Biochemist: What is the target, and where is the binder meant to sit? These are the sequences.

Target: MHRAATTEADLEQLIAGSDPAWVFKHSNTCPISSAAFDEFQSYLDTRPDDQAVVVVVQTQRPLSNWIATRLKHTHQSPQVFLVRSGTVLWSASHWSITAAALITARQAAGK

Starting minibinder, 90 residues: SRRARRRRVRRVRAEMSRLFRSGPFGASPEEIERLAAARTAESEPLKAAADALGRYFDFVEAVEAGDDEEADEVGDAVERKIAELRRRYR

The two are predicted to dock like this:
């Protein structure tokens, strides 16, 4: 299950951690983002031990902008990152966010 | 300025619409949005168009939020994406 991030410190702890973790940037007014979020939730249901955080762009804009700077990826929504040890292992946005792609990316990260 | 960024939004929308009506796309931005939301855009050109449209919405949202730095960065990215699509699907 995913968690809502509330601070940069929360996100930094997740990004810097030694286990793979998901960061999802969500737009709560966009049908494309809603469809991608459904894919992400379906994926997480099959991997309950995966760590995941969702950032809603409309209500957490400073945090969303911090992610773009911290991970060196231009802002998109929807946008998802797989991170570990301070680096981006894989990312996707918009149409590319599918349960199949998430499964593949997670398998490539190991463990 | 805000007025200049809104003019840029309109220019990018017009350019994107012109691109989408021609070549292998053959669809309006509105049609592409529906296909993307329903996950039924099945051709590679349509999938690429849906991605460009998503970048455009990110640009509009940043401009409307008054997030000038993000608007400039995302605006540059969507223009680069449009140029890429024009080259790829010429």
């Amino acid at each position: 299950m995913h968690r809502a991030a509330t601070t940069e410190a929360d996100l930094e702890q997740l990004i810097a951690g030694s286990d793979p973790a998901w960061v999802f940037k969500h737009s709560n007014t966009c049908p494309i983002s809603s469809a991608a979020f459904d894919e992400f939730q379906s994926y997480l249901d099959t991997r309950p031990d995966d760590q995941a955080v969702v950032v809603v762009v409309q209500t957490q804009r400073p945090l969303s902008n911090w992610i773009a700077t911290r991970l060196k990826h231009t802002h998109q929504s929807p946008q998802v990152f797989l991170v570990r040890s301070g680096t981006v292992l894989w990312s996707a946005s918009h149409w590319s966010i599918t349960a199949a792609a998430l499964i593949t990316a997670r398998q490539a990260a190991g463990k | 300025s805000r007025r200049a960024r809104r003019r840029r939004v309109r220019r990018v929308r017009a350019e994107m619409s012109r691109l989408f009506r021609s070549g292998p796309f053959g669809a309006s931005p509105e049609e592409i949005e529906r296909l993307a939301a329903a996950r039924t855009a099945e051709s590679e050109p349509l999938k690429a168009a849906a991605d460009a449209l998503g970048r455009y919405f990110d640009f509009v949202e940043a401009v409307e939020a008054g997030d000038d730095e993000e608007a400039d960065e995302v605006g540059d990215a969507v223009e680069r994406k449009i140029a890429e699509l024009r080259r790829r699907y010429r």

Structural biologist: It is the bacillithiol system redox-active protein YtxJ from a Planctomycetota bacterium. Its site includes loop residues T74 to S77, H94 and W95, and helical residues I32, Q58, R61 and N65. All structures and binding outcomes here are computed, and none comes from an assay.

Biochemist: Take D51Y/G54Y/R55K in the binder's third helix. D51 hydrogen-bonds to target H94, G54 grazes that histidine, and R55 brushes it and target Q76. Would you call the result stronger or weaker?

Structural biologist: Weaker, by prediction, with no reliable pose. Two bulky tyrosines may crowd target H94, though the three substitutions cannot be separated. The start remains the parent, the best design so far, on which the next is built.

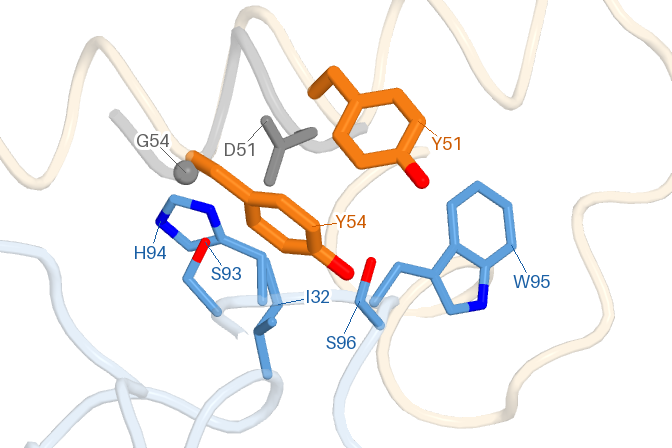
Binder G54Y/D51Y near target I32, H94 and W95, with old side chains gray, new ones orange and target residues blue. These views use one predicted model apiece and draw its polar contacts as dashes; the description keeps to bonds found in a majority of the models.

Biochemist: Binder D58 hydrogen-bonds to target S77 and H94 and lies against H75 and Q76, while binder A65 meets target R61. Does D58K/A65Q bind more poorly, as my colleague thinks?

Structural biologist: Yes, far more poorly in the prediction, and no convincing complex forms. I suspect the charge reversal, since lysine cannot accept hydrogen bonds as aspartate does, but A65Q may contribute.

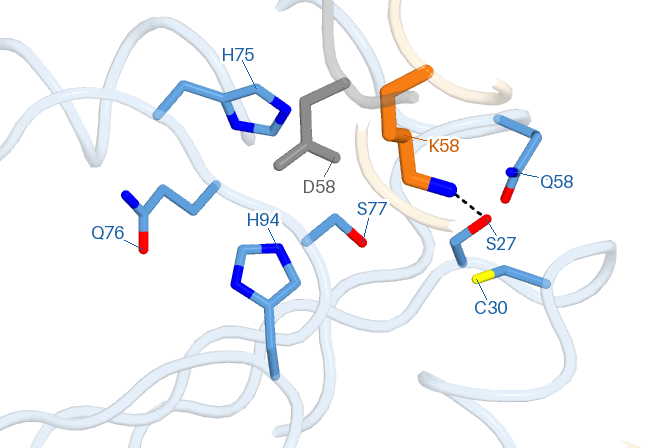
Binder D58K among target H75, Q76, S77 and H94.

Biochemist: Suppose E73Q is introduced in the binder's fourth helix, where the glutamate rests against target T74. What happens to binding?

Structural biologist: Probably little change at all. The glutamine makes no lasting contact, suggesting that this one matters little. The parent stays.

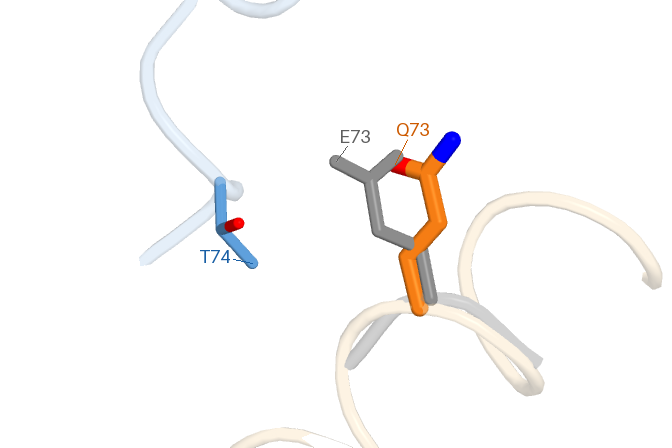
Binder E73Q beside target T74.

Biochemist: Binder T40, in a loop, grazes target W95, as G54 does target H94. How does T40S/G54S change affinity?

Structural biologist: It probably leaves it unchanged, so neither is kept. Binder S54 hydrogen-bonds to target H94 and the S77 backbone, and binder E61 gains bonds to target S27 and T29. Losses may offset this, including binder D58's bond to target H94 and E61's salt bridge with target R61.

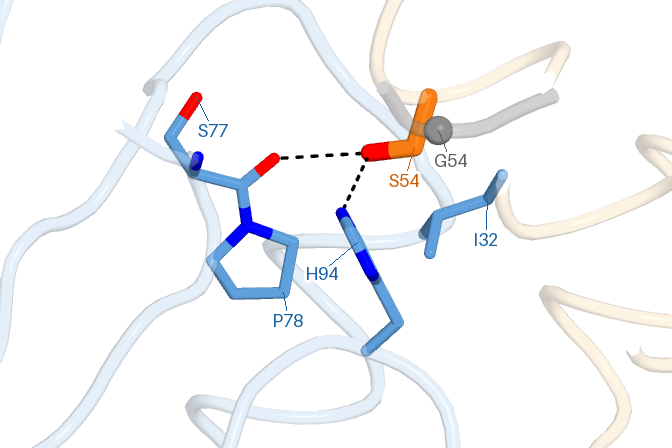
Binder G54S near target I32, S77, P78 and H94.

Biochemist: Binder loop residue R39 touches target A35 and W95 and hydrogen-bonds to the backbone of W95 and I97. D51 bonds to target H94, and E73 meets target T74. Is R39S/D51E/E73A stronger or weaker?

Structural biologist: Stronger, as modelled, and it becomes the parent. S39 lets go of the target, while E51 and A73 only skim their partners, but binder E33, A36 and A50 now gather around target W95. Removing the long arginine may let the tryptophan settle against the helices, although no substitution is isolated.

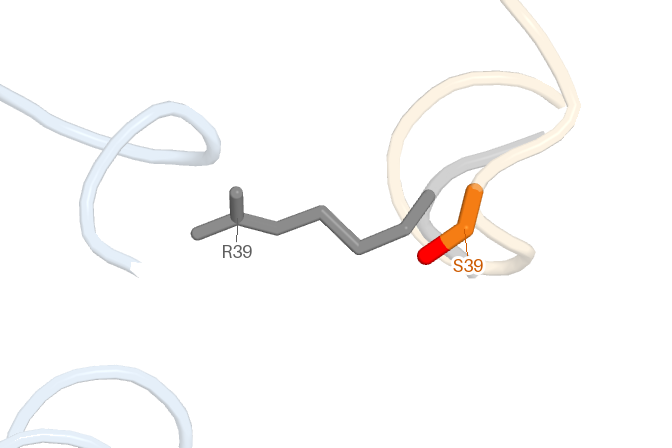
Binder R39S, with the old binder laid onto the new pose and no target residue close enough to draw.

Biochemist: Binder D58 still touches target Q76 and bonds to H94 and the S77 backbone. My colleague expects D58L to bind more poorly than the parent. Do you?

Structural biologist: Yes, predicted binding falls sharply, leaving no dependable pose. Leucine is similarly branched but its side chain makes no hydrogen bonds, so the carboxylate's polar contacts appear to be what counts.

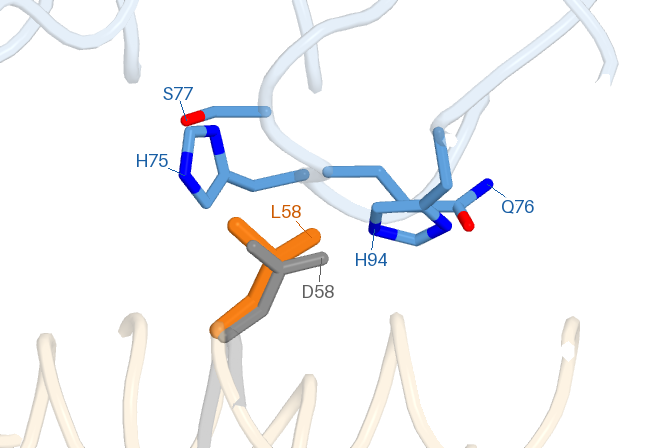
Binder D58L laid onto the parent's pose, near target H75, Q76, S77 and H94.

Biochemist: In the third helix, binder E51 skims target H94, and binder E61 forms a salt bridge with target R61. What would E51D/E61L do?

Structural biologist: Binding would probably weaken greatly, and the placement becomes uncertain. Since the starting design accommodates D51, the lost salt bridge is the likelier cause.

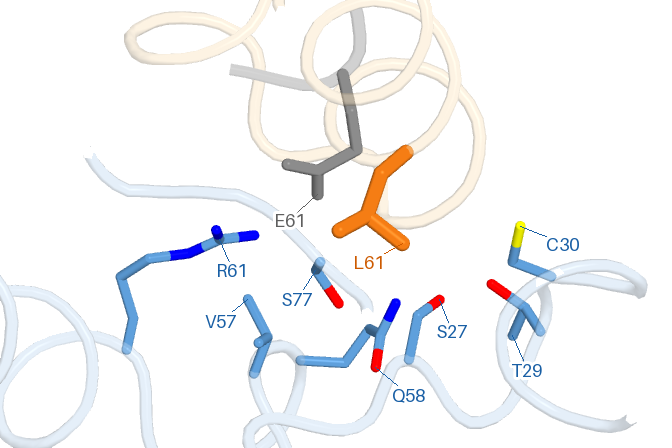
Binder E61L near target S27, T29, Q58 and R61.

Biochemist: Binder R55 leans on target Q76. E70, in the fourth helix, pairs with target R61 and touches H75. How does R55K/E70D change affinity?

Structural biologist: It probably lowers it, although both charges are preserved. K55 only brushes target Q76 and H94, while D70 keeps target H75 but loses the salt bridge. Aspartate may be too short to reach the arginine.

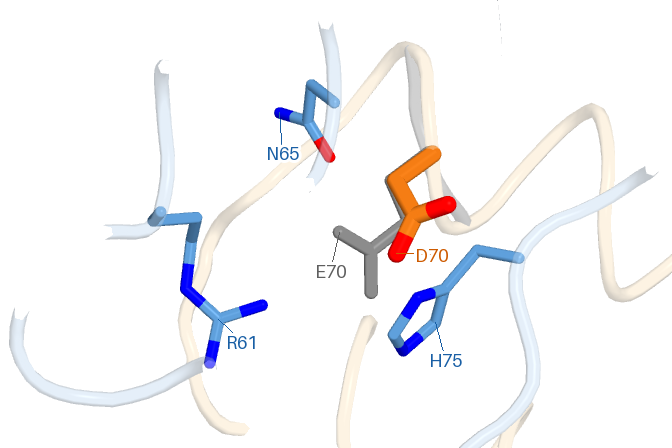
Binder E70D near target R61, N65 and H75.

Biochemist: Binder A50 sits against target W95, and the backbone of G54 hydrogen-bonds to target H94. Would A50F/G54Q be stronger or weaker?

Structural biologist: Much weaker in the prediction, with no settled pose. The third helix runs close to the target here and probably lacks room for one or both larger side chains.

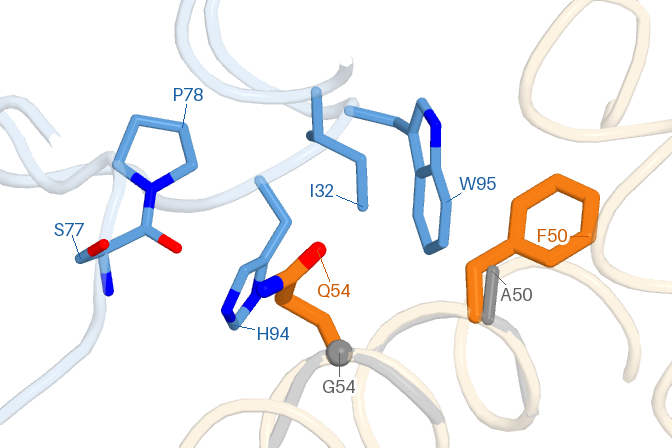
Binder G54Q/A50F laid onto the parent's pose, near target I32, H94 and W95.

Biochemist: Binder A77, in the fourth helix, just reaches target T74. Is my colleague justified in expecting poorer binding from A77M?

Structural biologist: Yes, it is predicted to be poorer. Methionine finds no stable partner, and packing is lost between binder D67 and target R61, and between binder V74 and target H75. The extra bulk may nudge this edge away.

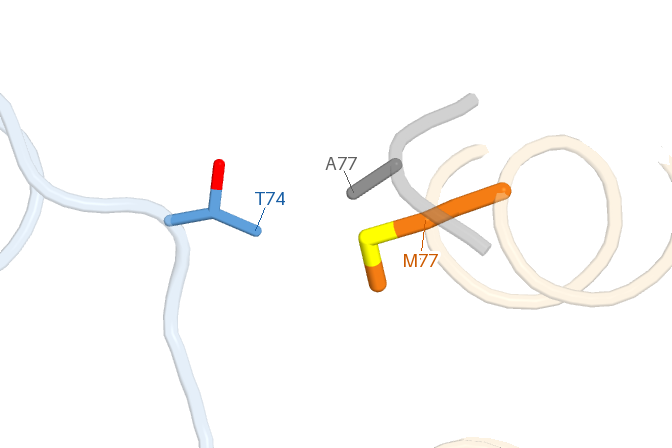
Binder A77M beside target T74.

Biochemist: Suppose we introduce E51T/G54S, replacing the glutamate that grazes target H94 and the glycine whose backbone bonds to it. What happens?

Structural biologist: Binding would probably drop steeply, and no clear pose emerges. G54S is tolerated alongside T40S in the starting design, which points toward threonine, a poor helix former. Still, serine may fit this parent differently.

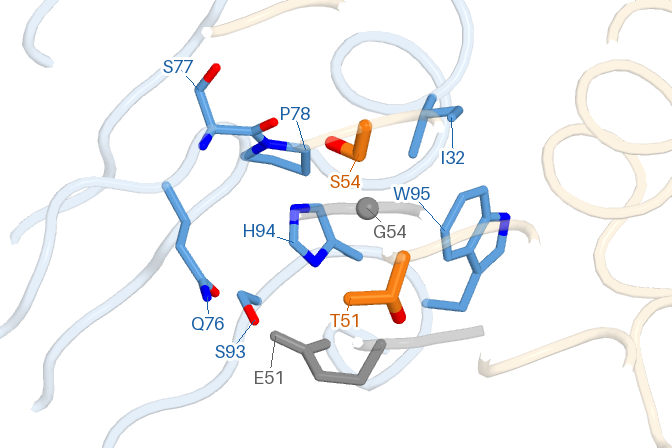
Binder G54S/E51T near target Q76, S77, S93 and H94.

Biochemist: How does E61H alone change affinity, given the glutamate's salt bridge with target R61?

Structural biologist: It probably lowers it a great deal, and the binder cannot be placed reliably. Histidine is mostly neutral, so this supports a need for negative charge opposite the arginine.

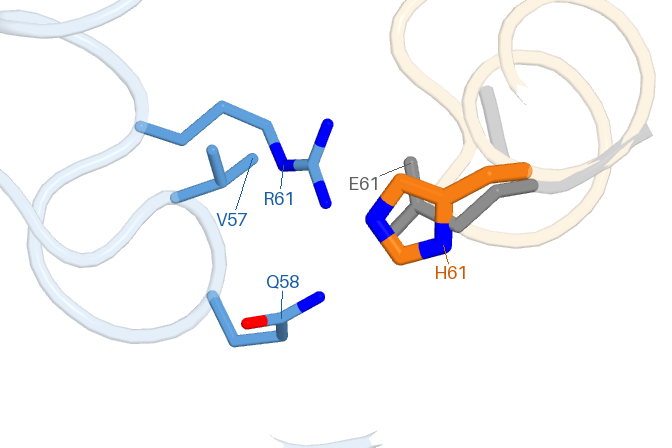
Binder E61H laid onto the parent's pose, near target V57, Q58 and R61.

Biochemist: In the binder's second helix, A36 rests on target W95 and A37 brushes it. Would you call A36I/A37T stronger or weaker?

Structural biologist: Far weaker, as computed, without a trustworthy pose. Both replacements branch near the backbone, which could crowd the tryptophan or unsettle the helix.

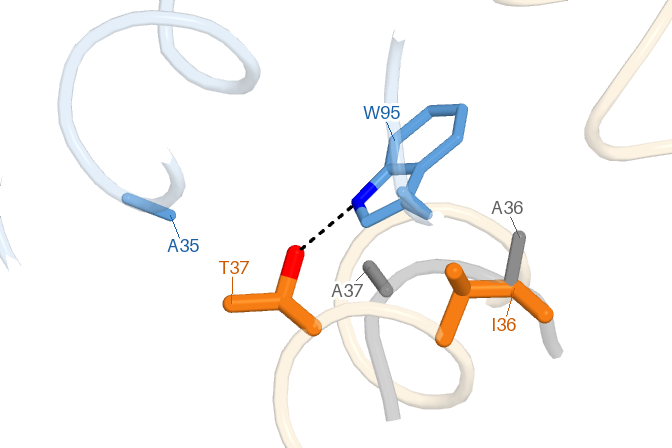
Binder A36I/A37T near target A35 and W95.

Biochemist: A36V/E61Q/R80L changes the alanine on target W95, the glutamate paired with target R61, and a fourth-helix arginine grazing target T74. My colleague expects poorer binding. What is your opinion?

Structural biologist: The prediction agrees, by a wide margin, and offers no firm pose. Neutralizing E61 or enlarging A36 would each fit the earlier designs, but I cannot divide the blame among the three.

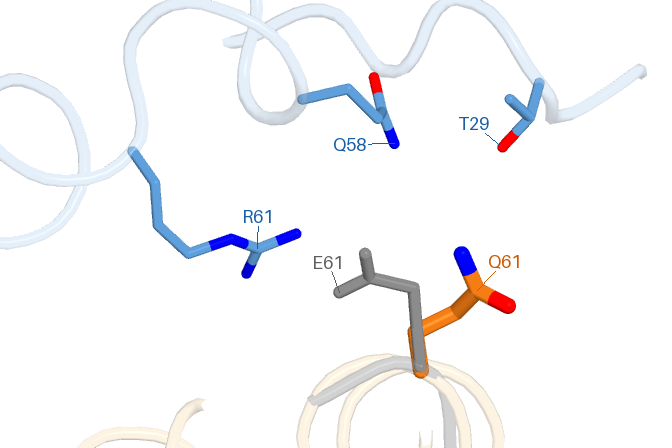
Binder E61Q laid onto the parent's pose, near target T29, Q58 and R61.

Biochemist: Binder E51 and R80 make only glancing contact with target H94 and T74, respectively. What would happen with E51N/R80P?

Structural biologist: Binding would likely weaken severely, with the complex left ill defined. Proline may disrupt the fourth helix, and asparagine at 51 gives up both reach and charge.

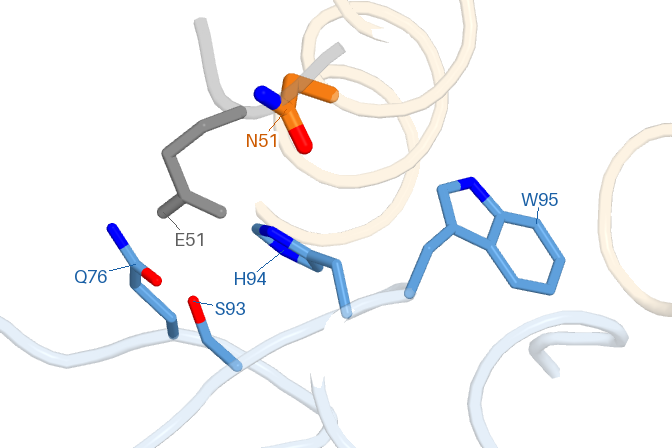
Binder E51N near target Q76, S93, H94 and W95.

Biochemist: In the third helix, binder R55 lies against target Q76, while F59 has no regular target partner. How does R55Q/F59L change affinity?

Structural biologist: It probably raises it, and both pass into the new parent. Q55 only skims target Q76 and H94, and L59 makes no persistent contact, so the contacts do not explain the gain.

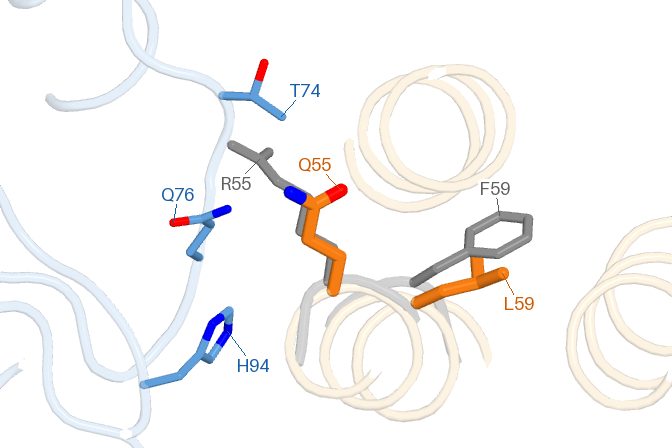
Binder R55Q/F59L with target T74, Q76 and H94.

Biochemist: Binder D67, in a loop, and E70 both form salt bridges with target R61. D67 also hydrogen-bonds to target N65, and E70 touches target H75. Is D67Q/E70S stronger or weaker?

Structural biologist: Much weaker by prediction, with no credible pose. Taking two carboxylates away from the arginine probably undoes an electrostatic anchor, though their separate shares are unknown.

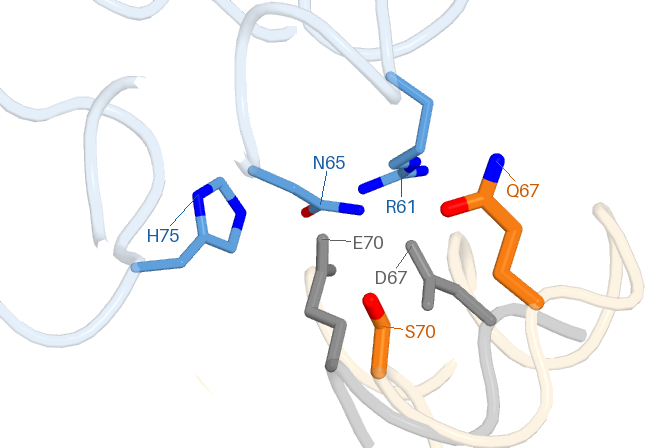
Binder D67Q/E70S near target R61, N65 and H75.

Biochemist: Binder A48, in the third helix, has no sustained contact with the target. Does A48D bind more poorly than the parent, as my colleague thinks?

Structural biologist: No, it is predicted to bind more strongly and becomes the parent. D48 has no sustained contact either, so the reason is unclear and any effect is presumably indirect.

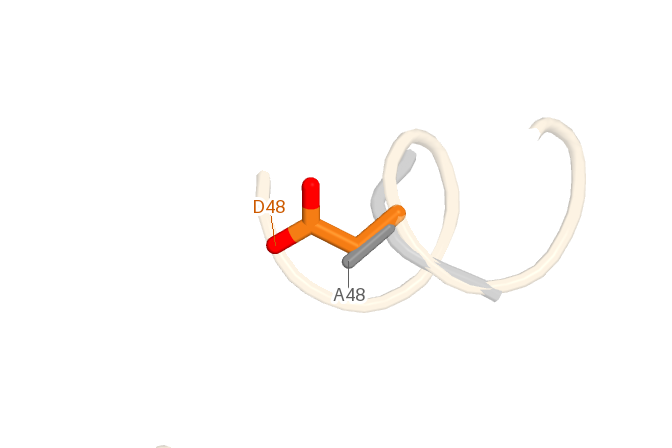
Binder A48D, with no target residue close enough to draw.

Biochemist: Which design is best overall?

Structural biologist: That one, carrying R39S/A48D/D51E/R55Q/F59L/E73A. Its predicted binding is far better than the start's, and its interface is modelled with confidence.

Final sequence: SRRARRRRVRRVRAEMSRLFRSGPFGASPEEIERLAAASTAESEPLKDAAEALGQYFDLVEAVEAGDDEEADAVGDAVERKIAELRRRYR

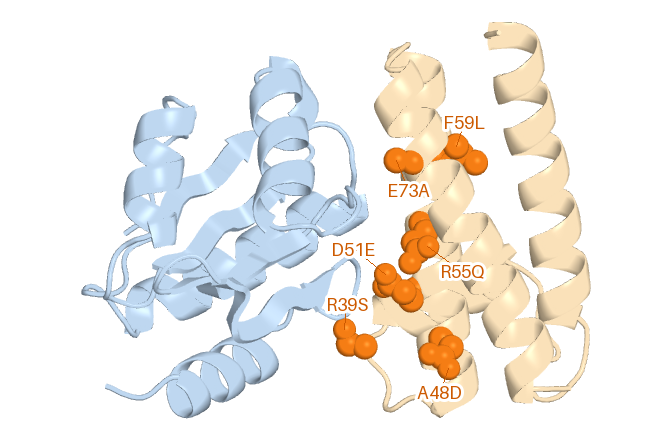
The whole final complex, with the target pale blue, the binder pale orange and side chains that differ from the start as orange spheres.

Biochemist: So what does this target want from a binder?

Structural biologist: The predictions favor acidic side chains in two places. Binder E61, D67 and E70 surround target R61 and hydrogen-bond to target Q58, N65 and H75, respectively. At the target's loops, binder D58 bonds to H94 and the S77 backbone, and in the final model binder E51 bonds to target Q76, S93 and H94. The evidence is cleanest for D58 and E61, where single substitutions are very costly.

They also favor a close fit. Binder E33, A36, A50 and L53 cradle target W95, binder F57 meets target I32, and binder V74 and A77 rest on target H75 and T74. Small residues seem best at binder positions 36, 50, 54 and 77, and the favored design also has serine at 39 in place of arginine.

They argue against removing those acids, shortening E70, adding bulk at the close approaches or putting proline in a helix, though much of that rests on combined substitutions. Extra hydrogen bonds need not improve predicted binding, while a position with no direct contact, such as 48, can.